# Tuning a nanobody against a FeoA domain

The starting design is a 123-residue nanobody (VHH) modelled against a FeoA domain-containing protein from Bacteroidota. Every structure and binding outcome here comes from computation, and none has been measured.

Target sequence, possibly one domain of the protein: MKSAAQLKKRESSIIDSLPEGPLCVKLMEMGCLPGEPIRLLYRAPLGDPLCFEVSGYTLILRKSEAAQIRLVE

Starting nanobody: QVQLVESGGGLAQAGGSLRLSCAASGRTSGIYAMAWFRQPPGKEREFVAAGRWNGGSTYYADSVKGRFTISRDNAKNTVYLQMNSLKPEDTAVYYCAALYRDYSRPRPFRLYWGQGTQVTVSS

Here is the predicted structure of the unmutated complex.
């Protein structure tokens, strides 16, 4: 199952599910919602953190957080 | 600001049905999506269902797909959760959430929460 951490630069997908617990609520409050498109804009030079566009909003996540956002294939 | 009031919780037998309602008031024109979450006893709050305010897309947790349906009545600013084929593991406090979008803010999304309604399913 593909995660947001596996997107290529400028690649888009649709969020399928979010992790359980406090990270779920944090992601929702940043505009991450199952069914929303998500696109990787860039990775920092060391590969972490990752910068995404979600619902018109720029969102920066650690790679470990992005790995918990599952995508529709 | 948006205020959310849930209703429709209660006791059900396994295999039964309940319909939850969530009435939204305040600045509802900014609502982007509505969602239902639940918190089972002794566990963290988990996602149940979501739907875009302006129609079309609905999404469900795997554990409720085929049994639960999210819907809305925009004239009443109300979202519903129809819960069929209830199981004891559906026992939880159910929370309505509104994902509000205001692009005039640096962080344009905000979740507003209701106070929750208890659903108890006995075997």
């Amino acid at each position: 199952m593909k995660s947001a951490a596996q997107l290529k630069k400028r690649e888009s997908s649709i969020i399928d599910s979010l992790p359980e617990g406090p990270l779920c609520v944090k992601l929702m409050e940043m505009g991450c919602l199952p069914g929303e498109p998500i696109r990787l804009l860039y990775r920092a030079p060391l590969g972490d953190p990752l910068c995404f566009e979600v619902s018109g909003y720029t969102l920066i996540l650690r790679k470990s957080e992005a790995a918990q956002i599952r995508l529709v294939e | 600001q948006v205020q959310l009031v849930e209703s429709g919780g209660g006791l059900a037998q396994a295999g039964g049905s309940l319909r939850l309602s969530c009435a939204a008031s305040g600045r509802t024109s900014g609502i982007y999506a509505m969602a239902w979450f639940r918190q089972p006893p002794g566990k963290e709050r988990e996602f149940v269902a979501a739907g875009r305010w302006n129609g079309g897309s609905t999404y469900y947790a795997d554990s409720v797909k085929g049994r639960f349906t999210i819907s809305r009545d925009n004239a009443k600013n109300t979202v519903y959760l129809q819960m069929n084929s209830l199981k004891p593991e559906d026992t939880a406090v159910y929370y309505c959430a509104a994902l509000y979008r205001d692009y005039s803010r640096p962080r344009p999304f905000r979740l507003y929460w209701g106070q929750g309604t208890q659903v108890t399913v006995s075997s």

Residues are numbered sequentially along each chain, without an antibody numbering scheme.

The nanobody uses its framework as well as its CDR loops. Framework residues Phe37 and Trp113 rest on a helical stretch of the target at Cys24, Val25 and Met28, while Glu44 and Phe47 meet target Gly21, Pro22 and Pro34. From CDR3, Leu111 covers target Met28 and Glu29, Leu99 touches Leu33, and Pro108 and Phe109 reach Tyr57. Target Glu36 takes a hydrogen bond from Tyr32 of CDR1 and forms a salt bridge with Arg52 of CDR2.

Each design is built on and compared with the baseline, meaning the best design so far. All mutations are in the nanobody.

## The aromatic residues of the CDRs

F109P is expected to reduce affinity. In the baseline, this CDR3 phenylalanine lies against target Gly31, Ser55 and Tyr57, and with proline the model finds no reliable placement for the complex. Losing the broad ring or restricting the backbone could each be responsible, but there are no trustworthy new contacts to tell them apart. Phe109 stays.

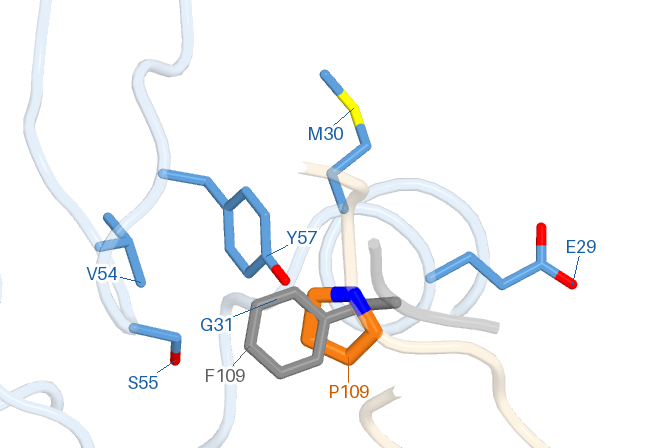
F109P near target Gly31, Ser55 and Tyr57, with the old side chain in gray, the new one in orange and target residues in blue. Each close-up shows one of several predicted models, with close polar atoms joined by dashes; only those that persist from model to model count as bonds in the text.

With Y32F, predicted affinity holds about steady. Removing the hydroxyl from this CDR1 tyrosine removes its hydrogen bond to target Glu36, and the remaining ring leans on Leu33 and Glu36. Either the bond is worth little or the packing makes up for it. The baseline is unchanged.

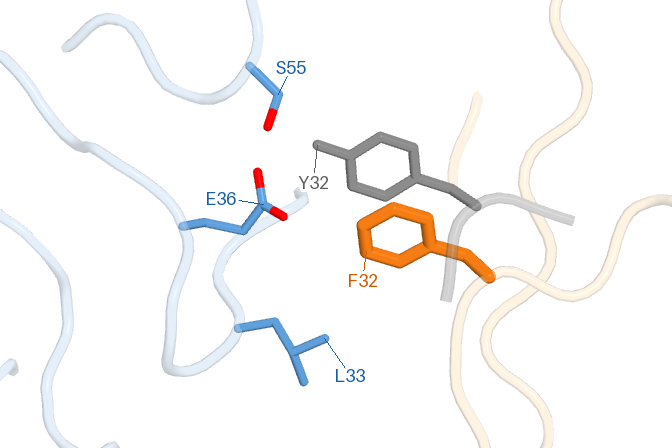
Y32F beside target Leu33, Glu36 and Ser55.

The double mutation Y59R/F109R ranks worse. It replaces two rings with flexible, charged side chains: CDR2 Tyr59, which covers target Pro34 and Gly35, and Phe109 again. These largely nonpolar contacts seem a poor match for arginine, but the resulting pose is too uncertain to interpret, and neither mutation can be blamed individually. Both are dropped.

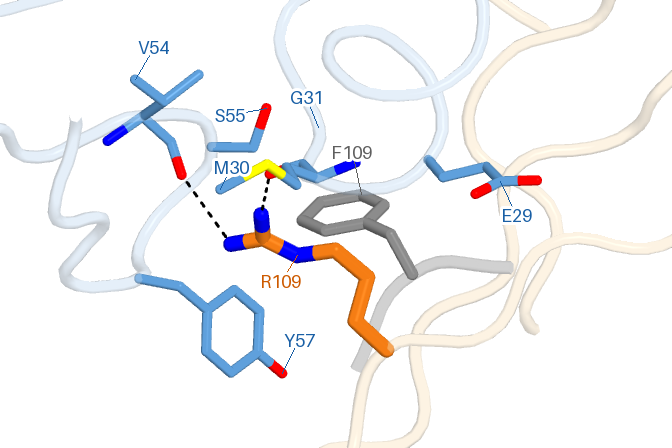
F109R with target Gly31, Ser55 and Tyr57 among the surrounding residues.

## CDR3 and the surface from Met28 to Tyr57

Predicted affinity rises with P106F. Pro106 in CDR3 has no consistent contact with the target, and the new phenylalanine only grazes target Met30 and Tyr57, so its own packing explains little.

The pose shifts, however. Nanobody Leu99 gains target Met28, Pro108 gains Glu29, and Ser104 forms a backbone hydrogen bond with Tyr57. Meanwhile, Phe47 leaves target Pro34 and Phe109 leaves Tyr57. Replacing the proline may let the loop settle into a better overall fit. P106F enters the baseline.

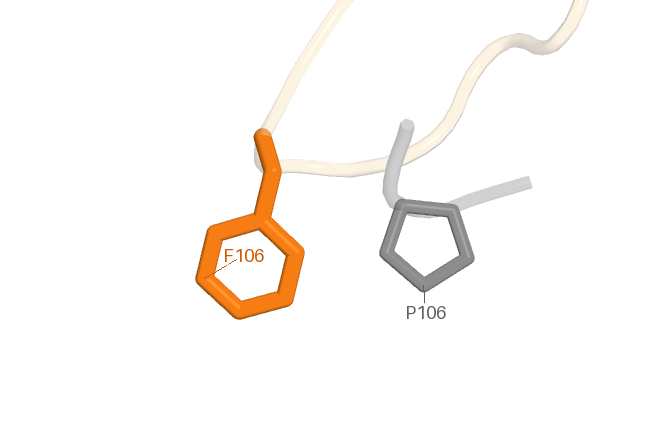
P106F, with the old binder laid onto the new pose and no target residue close enough to draw.

L99K makes little difference to predicted affinity. The CDR3 leucine sits against target Met28 and Leu33. Lysine keeps Leu33 and gives up Met28, adding a salt bridge to Glu36 and hydrogen bonds to Ser55 and the Gly31 backbone. The pose moves too, bringing nanobody Ala35 and Phe37 onto target Leu33 but breaking the Ser104 bond to Tyr57.

Charged groups must shed water to make such bonds, and that cost, together with the lost contacts, may cancel the gain. Leu99 is retained.

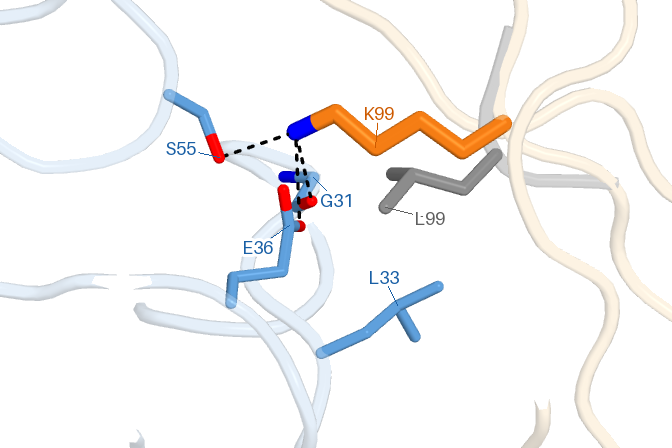
L99K with target Gly31, Leu33, Glu36 and Ser55, the old binder laid onto the new pose.

For P108S, the predicted effect is negative. The CDR3 proline fits against target Glu29, Met30 and Tyr57. Serine still touches Tyr57 and makes a backbone-to-backbone hydrogen bond with Glu29, but it loses Met30. The Leu99 contact with target Met28 and the Ser104 bond to Tyr57 also disappear, suggesting that the proline supports the loop around it. The mutation is discarded.

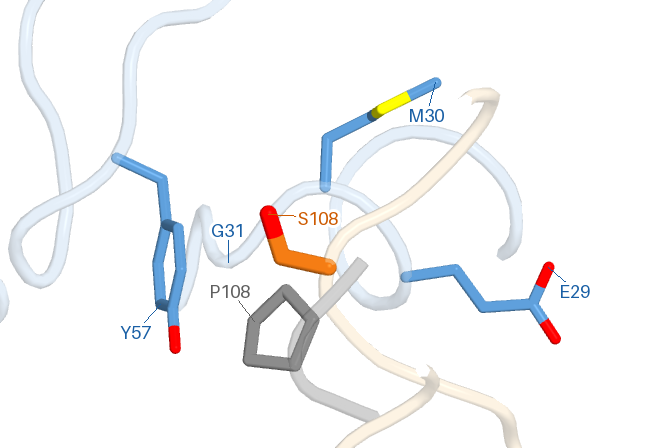
P108S facing target Glu29, Met30 and Tyr57.

P108Y, a much larger side chain at the same position, also ranks worse. Tyrosine keeps target Met30 and Tyr57 and reaches the backbone of Thr58 with a hydrogen bond, but it no longer lies against Glu29, and the Ser104 bond is again lost. Extra surface apparently cannot replace the compact shape and backbone restraint of proline, which remains in place.

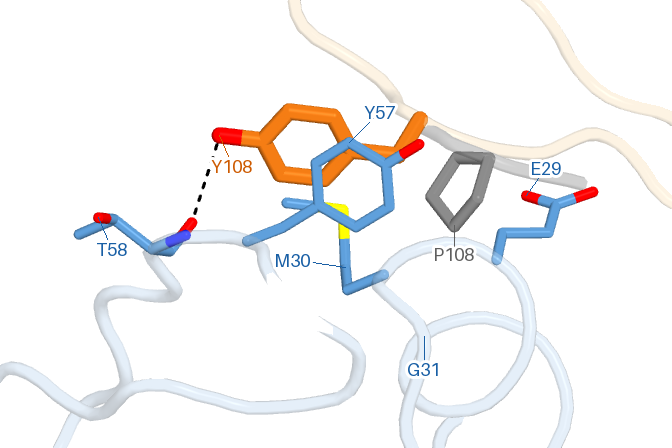
P108Y among target Glu29, Met30, Tyr57 and Thr58.

Predicted affinity falls sharply with P108G/F109R. In the baseline, Phe109 now rests on target Glu29 and Gly31 and shares a backbone hydrogen bond with Glu29, next to the contacts made by Pro108. Neither replacement holds on to the target.

The pose shifts, and nanobody Leu99, Ser104 and Leu111 lose their contacts with target Met28, Tyr57 and Val25, respectively. New contacts from Tyr32 and Arg110 do not compensate. The pair probably loosens the loop and strips its packing surface at once, although each mutation's share is unknown. Neither is kept.

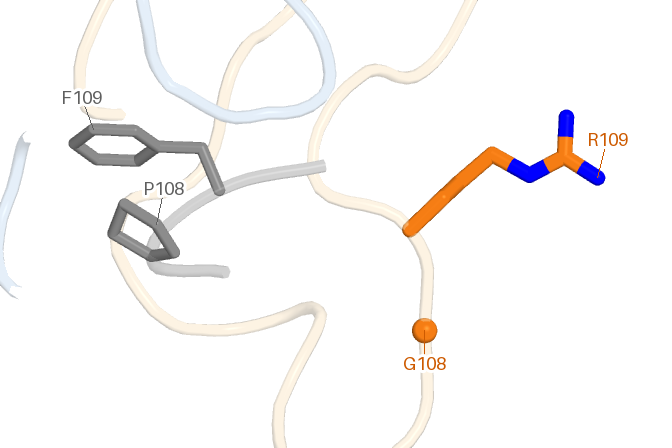
P108G/F109R, with the old binder laid onto the new pose and no target residue near enough to show.

## CDR1 and CDR3 around Met28, Glu29 and Leu33

A35F is expected to reduce affinity. This CDR1 alanine only brushes target Met28, whereas phenylalanine makes full contact with Met28 and Leu33. Elsewhere, nanobody Phe47 loses target Cys24, Trp113 loses Val25, and the Ser104 bond to Tyr57 breaks. Nanobody Glu44 also comes near the like-charged target Glu20. The ring may be too bulky to fit without disturbing its neighbours, and it is not carried forward.

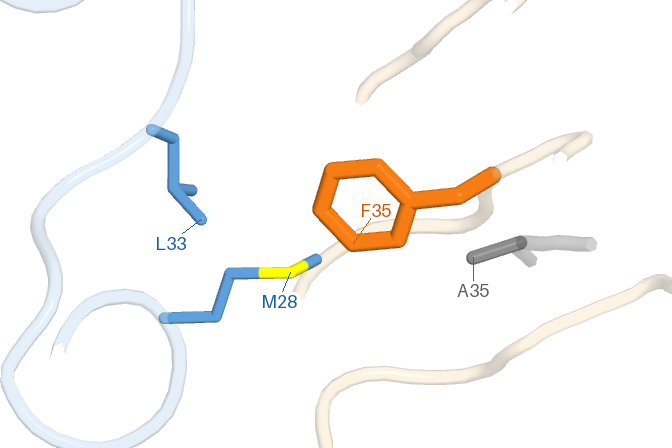
A35F against target Met28 and Leu33.

A35V ranks about level with the baseline. Valine makes a firmer contact with target Met28 than alanine does, and framework residues Glu44 and Arg45 engage target Gly21, though Phe47 again loses Cys24. The position seems to have room for a small hydrophobic side chain, with no net reward for filling it. Ala35 stays.

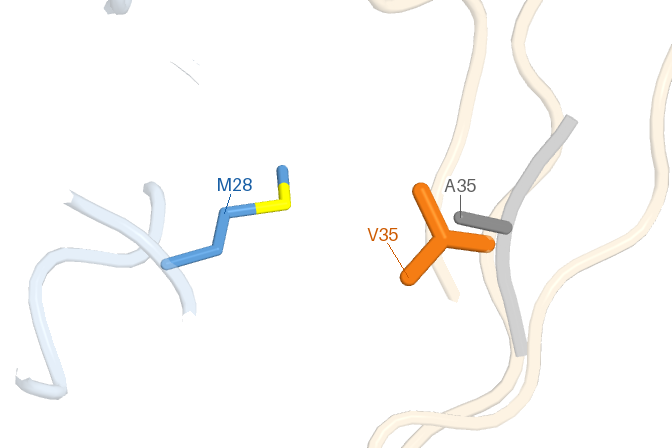
A35V next to target Met28.

Y32P leaves predicted affinity essentially unchanged. The tyrosine's contact with target Leu33 and its hydrogen bond to Glu36 both vanish, and proline makes no lasting contact of its own. Nanobody Leu99 picks up target Glu29, while Asp62 approaches the like-charged Glu20. Taken with Y32F, this suggests that Tyr32 contributes little overall. The baseline stands.

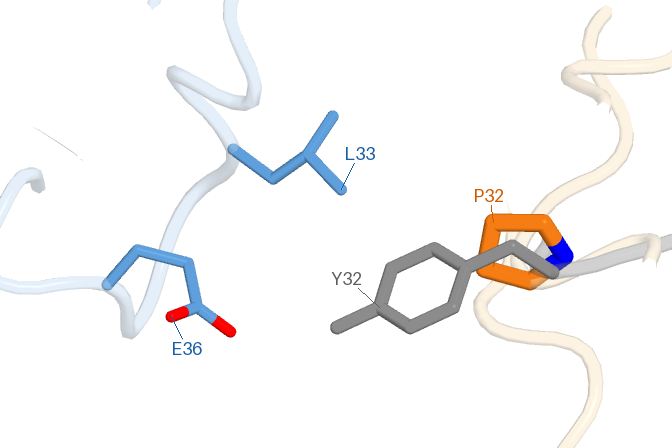
Y32P near target Leu33 and Glu36.

The predicted effect of R110T is neutral. Arginine and threonine at this CDR3 position both just skim target Glu29. An arginine near a glutamate might look valuable, but this one forms no salt bridge, which probably explains why its charge is not missed. The mutation is not adopted.

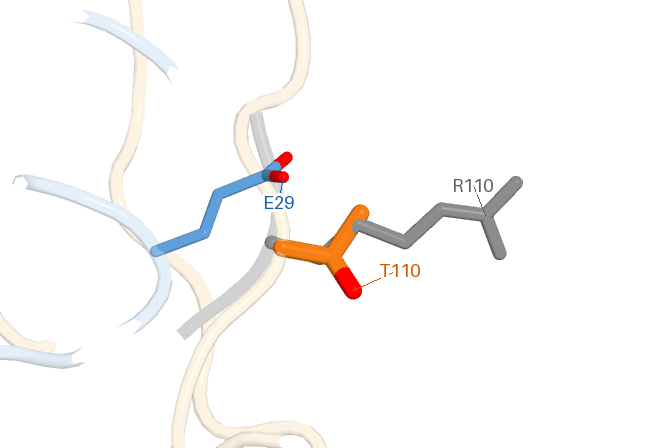
R110T beside target Glu29.

With P108V, predicted affinity falls. Valine, close to proline in size, touches target Met30, Gly31 and Tyr57 and makes a backbone hydrogen bond with Glu29. Its neighbours are disturbed, though: Phe109 trades its packing against target Glu29 for Leu33, and Leu111 loses both Val25 and its backbone hydrogen bond to Glu29.

Small, large and similarly sized replacements all fare worse here, which points to the way proline shapes the loop. Pro108 is kept.

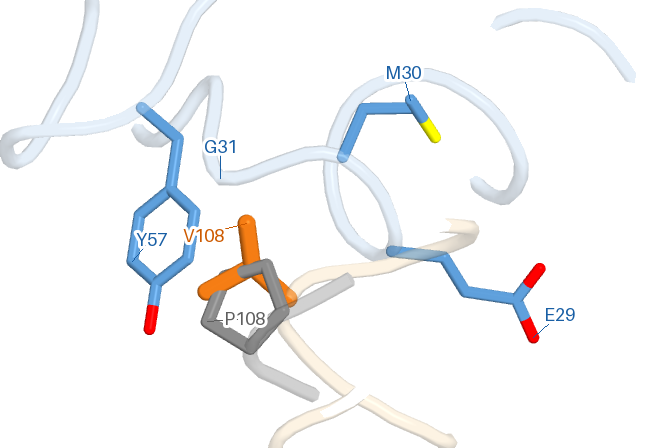
P108V with target Glu29, Met30, Gly31 and Tyr57.

Y32L/L111M is expected to enhance affinity. In CDR1, leucine keeps the contact with target Leu33 and gives up the hydrogen bond to Glu36. In CDR3, Leu111 of the baseline touches target Val25 and makes a backbone hydrogen bond to Glu29. Methionine preserves both and also spreads over Met28 and Glu29, as its longer, flexible side chain is well suited to do.

Nanobody Leu99 gains target Glu29, and Asp62 replaces Glu46 as the acid close to target Glu20. Broader coverage of the helix is a plausible reason for the gain, but neither mutation is tested alone. Both join the baseline.

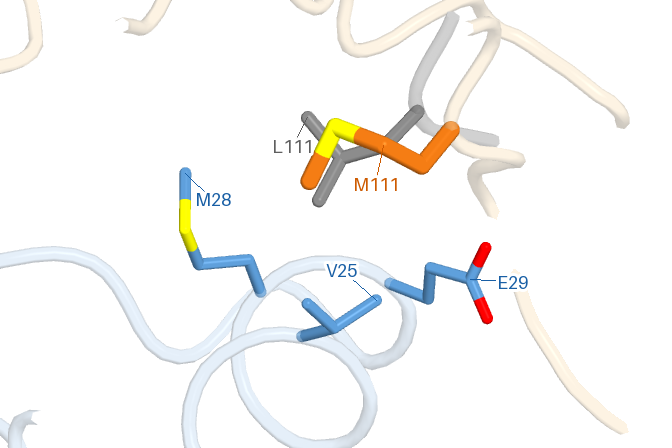
L111M against target Val25, Met28 and Glu29.

The predicted effect of A33L is positive. This CDR1 alanine has no persistent contact with the target, and the new leucine only lightly touches the target's own Leu33. In the framework, Phe47 takes over contact with target Met28 from Phe37. These small changes do not clearly explain the result, though the larger side chain may subtly adjust the binding face. A33L is carried forward.

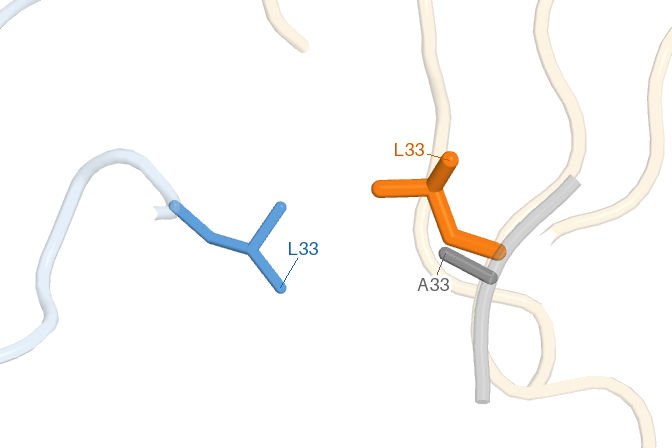
Nanobody mutation A33L near the target's Leu33.

R110S ranks about the same as this baseline. Serine, like the arginine it replaces, has only marginal contact with target Glu29, so side-chain length seems to matter little here. Arg110 remains.

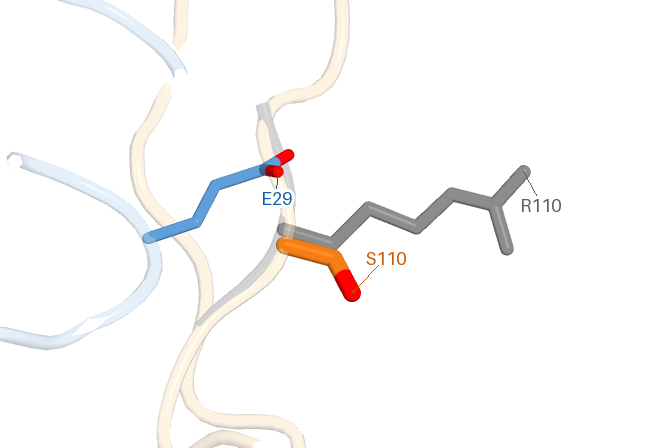
R110S beside target Glu29.

Reversing the charge with R110E also leaves predicted affinity about where it was. Glutamate might be expected to repel target Glu29, but it too makes only glancing contact. This side chain probably faces mostly solvent, and the baseline again stays as it is.

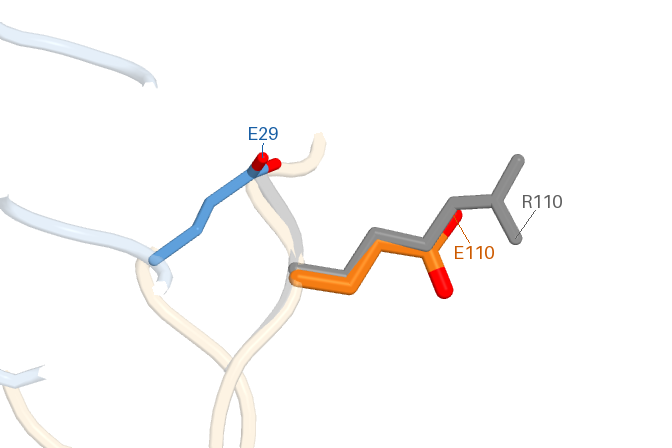
R110E beside target Glu29.

## The interface as a whole

The best design carries Y32L/A33L/P106F/L111M. It ranks far better than the starting design, and its interface is predicted with confidence.

Final nanobody: QVQLVESGGGLAQAGGSLRLSCAASGRTSGILLMAWFRQPPGKEREFVAAGRWNGGSTYYADSVKGRFTISRDNAKNTVYLQMNSLKPEDTAVYYCAALYRDYSRFRPFRMYWGQGTQVTVSS

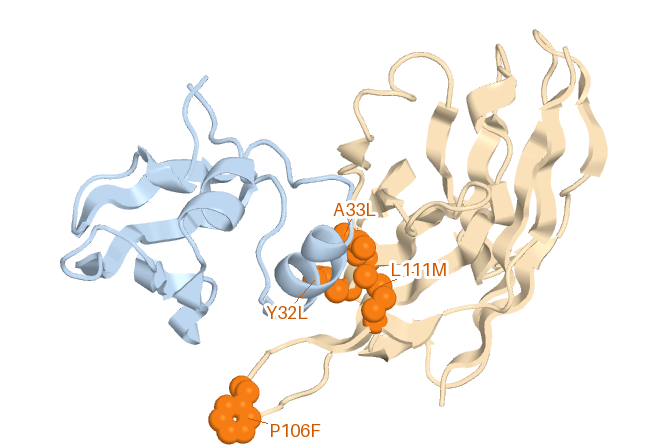
The final complex, with the target in pale blue, the nanobody in pale orange and the side chains that differ from the start as orange spheres.

The predictions favor broad hydrophobic coverage of the target's helix at Cys24, Val25 and Met28, supplied by nanobody Phe37, Phe47, Leu99, Met111 and Trp113. Beside it, they favor proline at nanobody position 108 against target Met30 and Tyr57, and phenylalanine at 109 against Glu29 and Gly31. Backbone hydrogen bonds tie positions 109 and 111 to target Glu29 and position 104 to Tyr57.

Around this core, nanobody Tyr59 covers target Pro34, and salt bridges join Arg52, Arg107 and Asp62 to target Glu36, Glu29 and Arg70, respectively. The individual value of these bridges is untested. Leucine at nanobody position 33 and phenylalanine at 106 are favored despite little direct contact, while positions 32 and 110 tolerate varied side chains.

The predictions argue against replacing Pro108, putting proline at 109, pairing arginine at 109 with Y59R or P108G, or forcing a bulky ring into position 35. They favor small side chains at 35 and, more generally, mutations that preserve the fit of CDR3, since an added hydrogen bond or salt bridge brings no predicted gain in these designs when it comes at the expense of the surrounding contacts.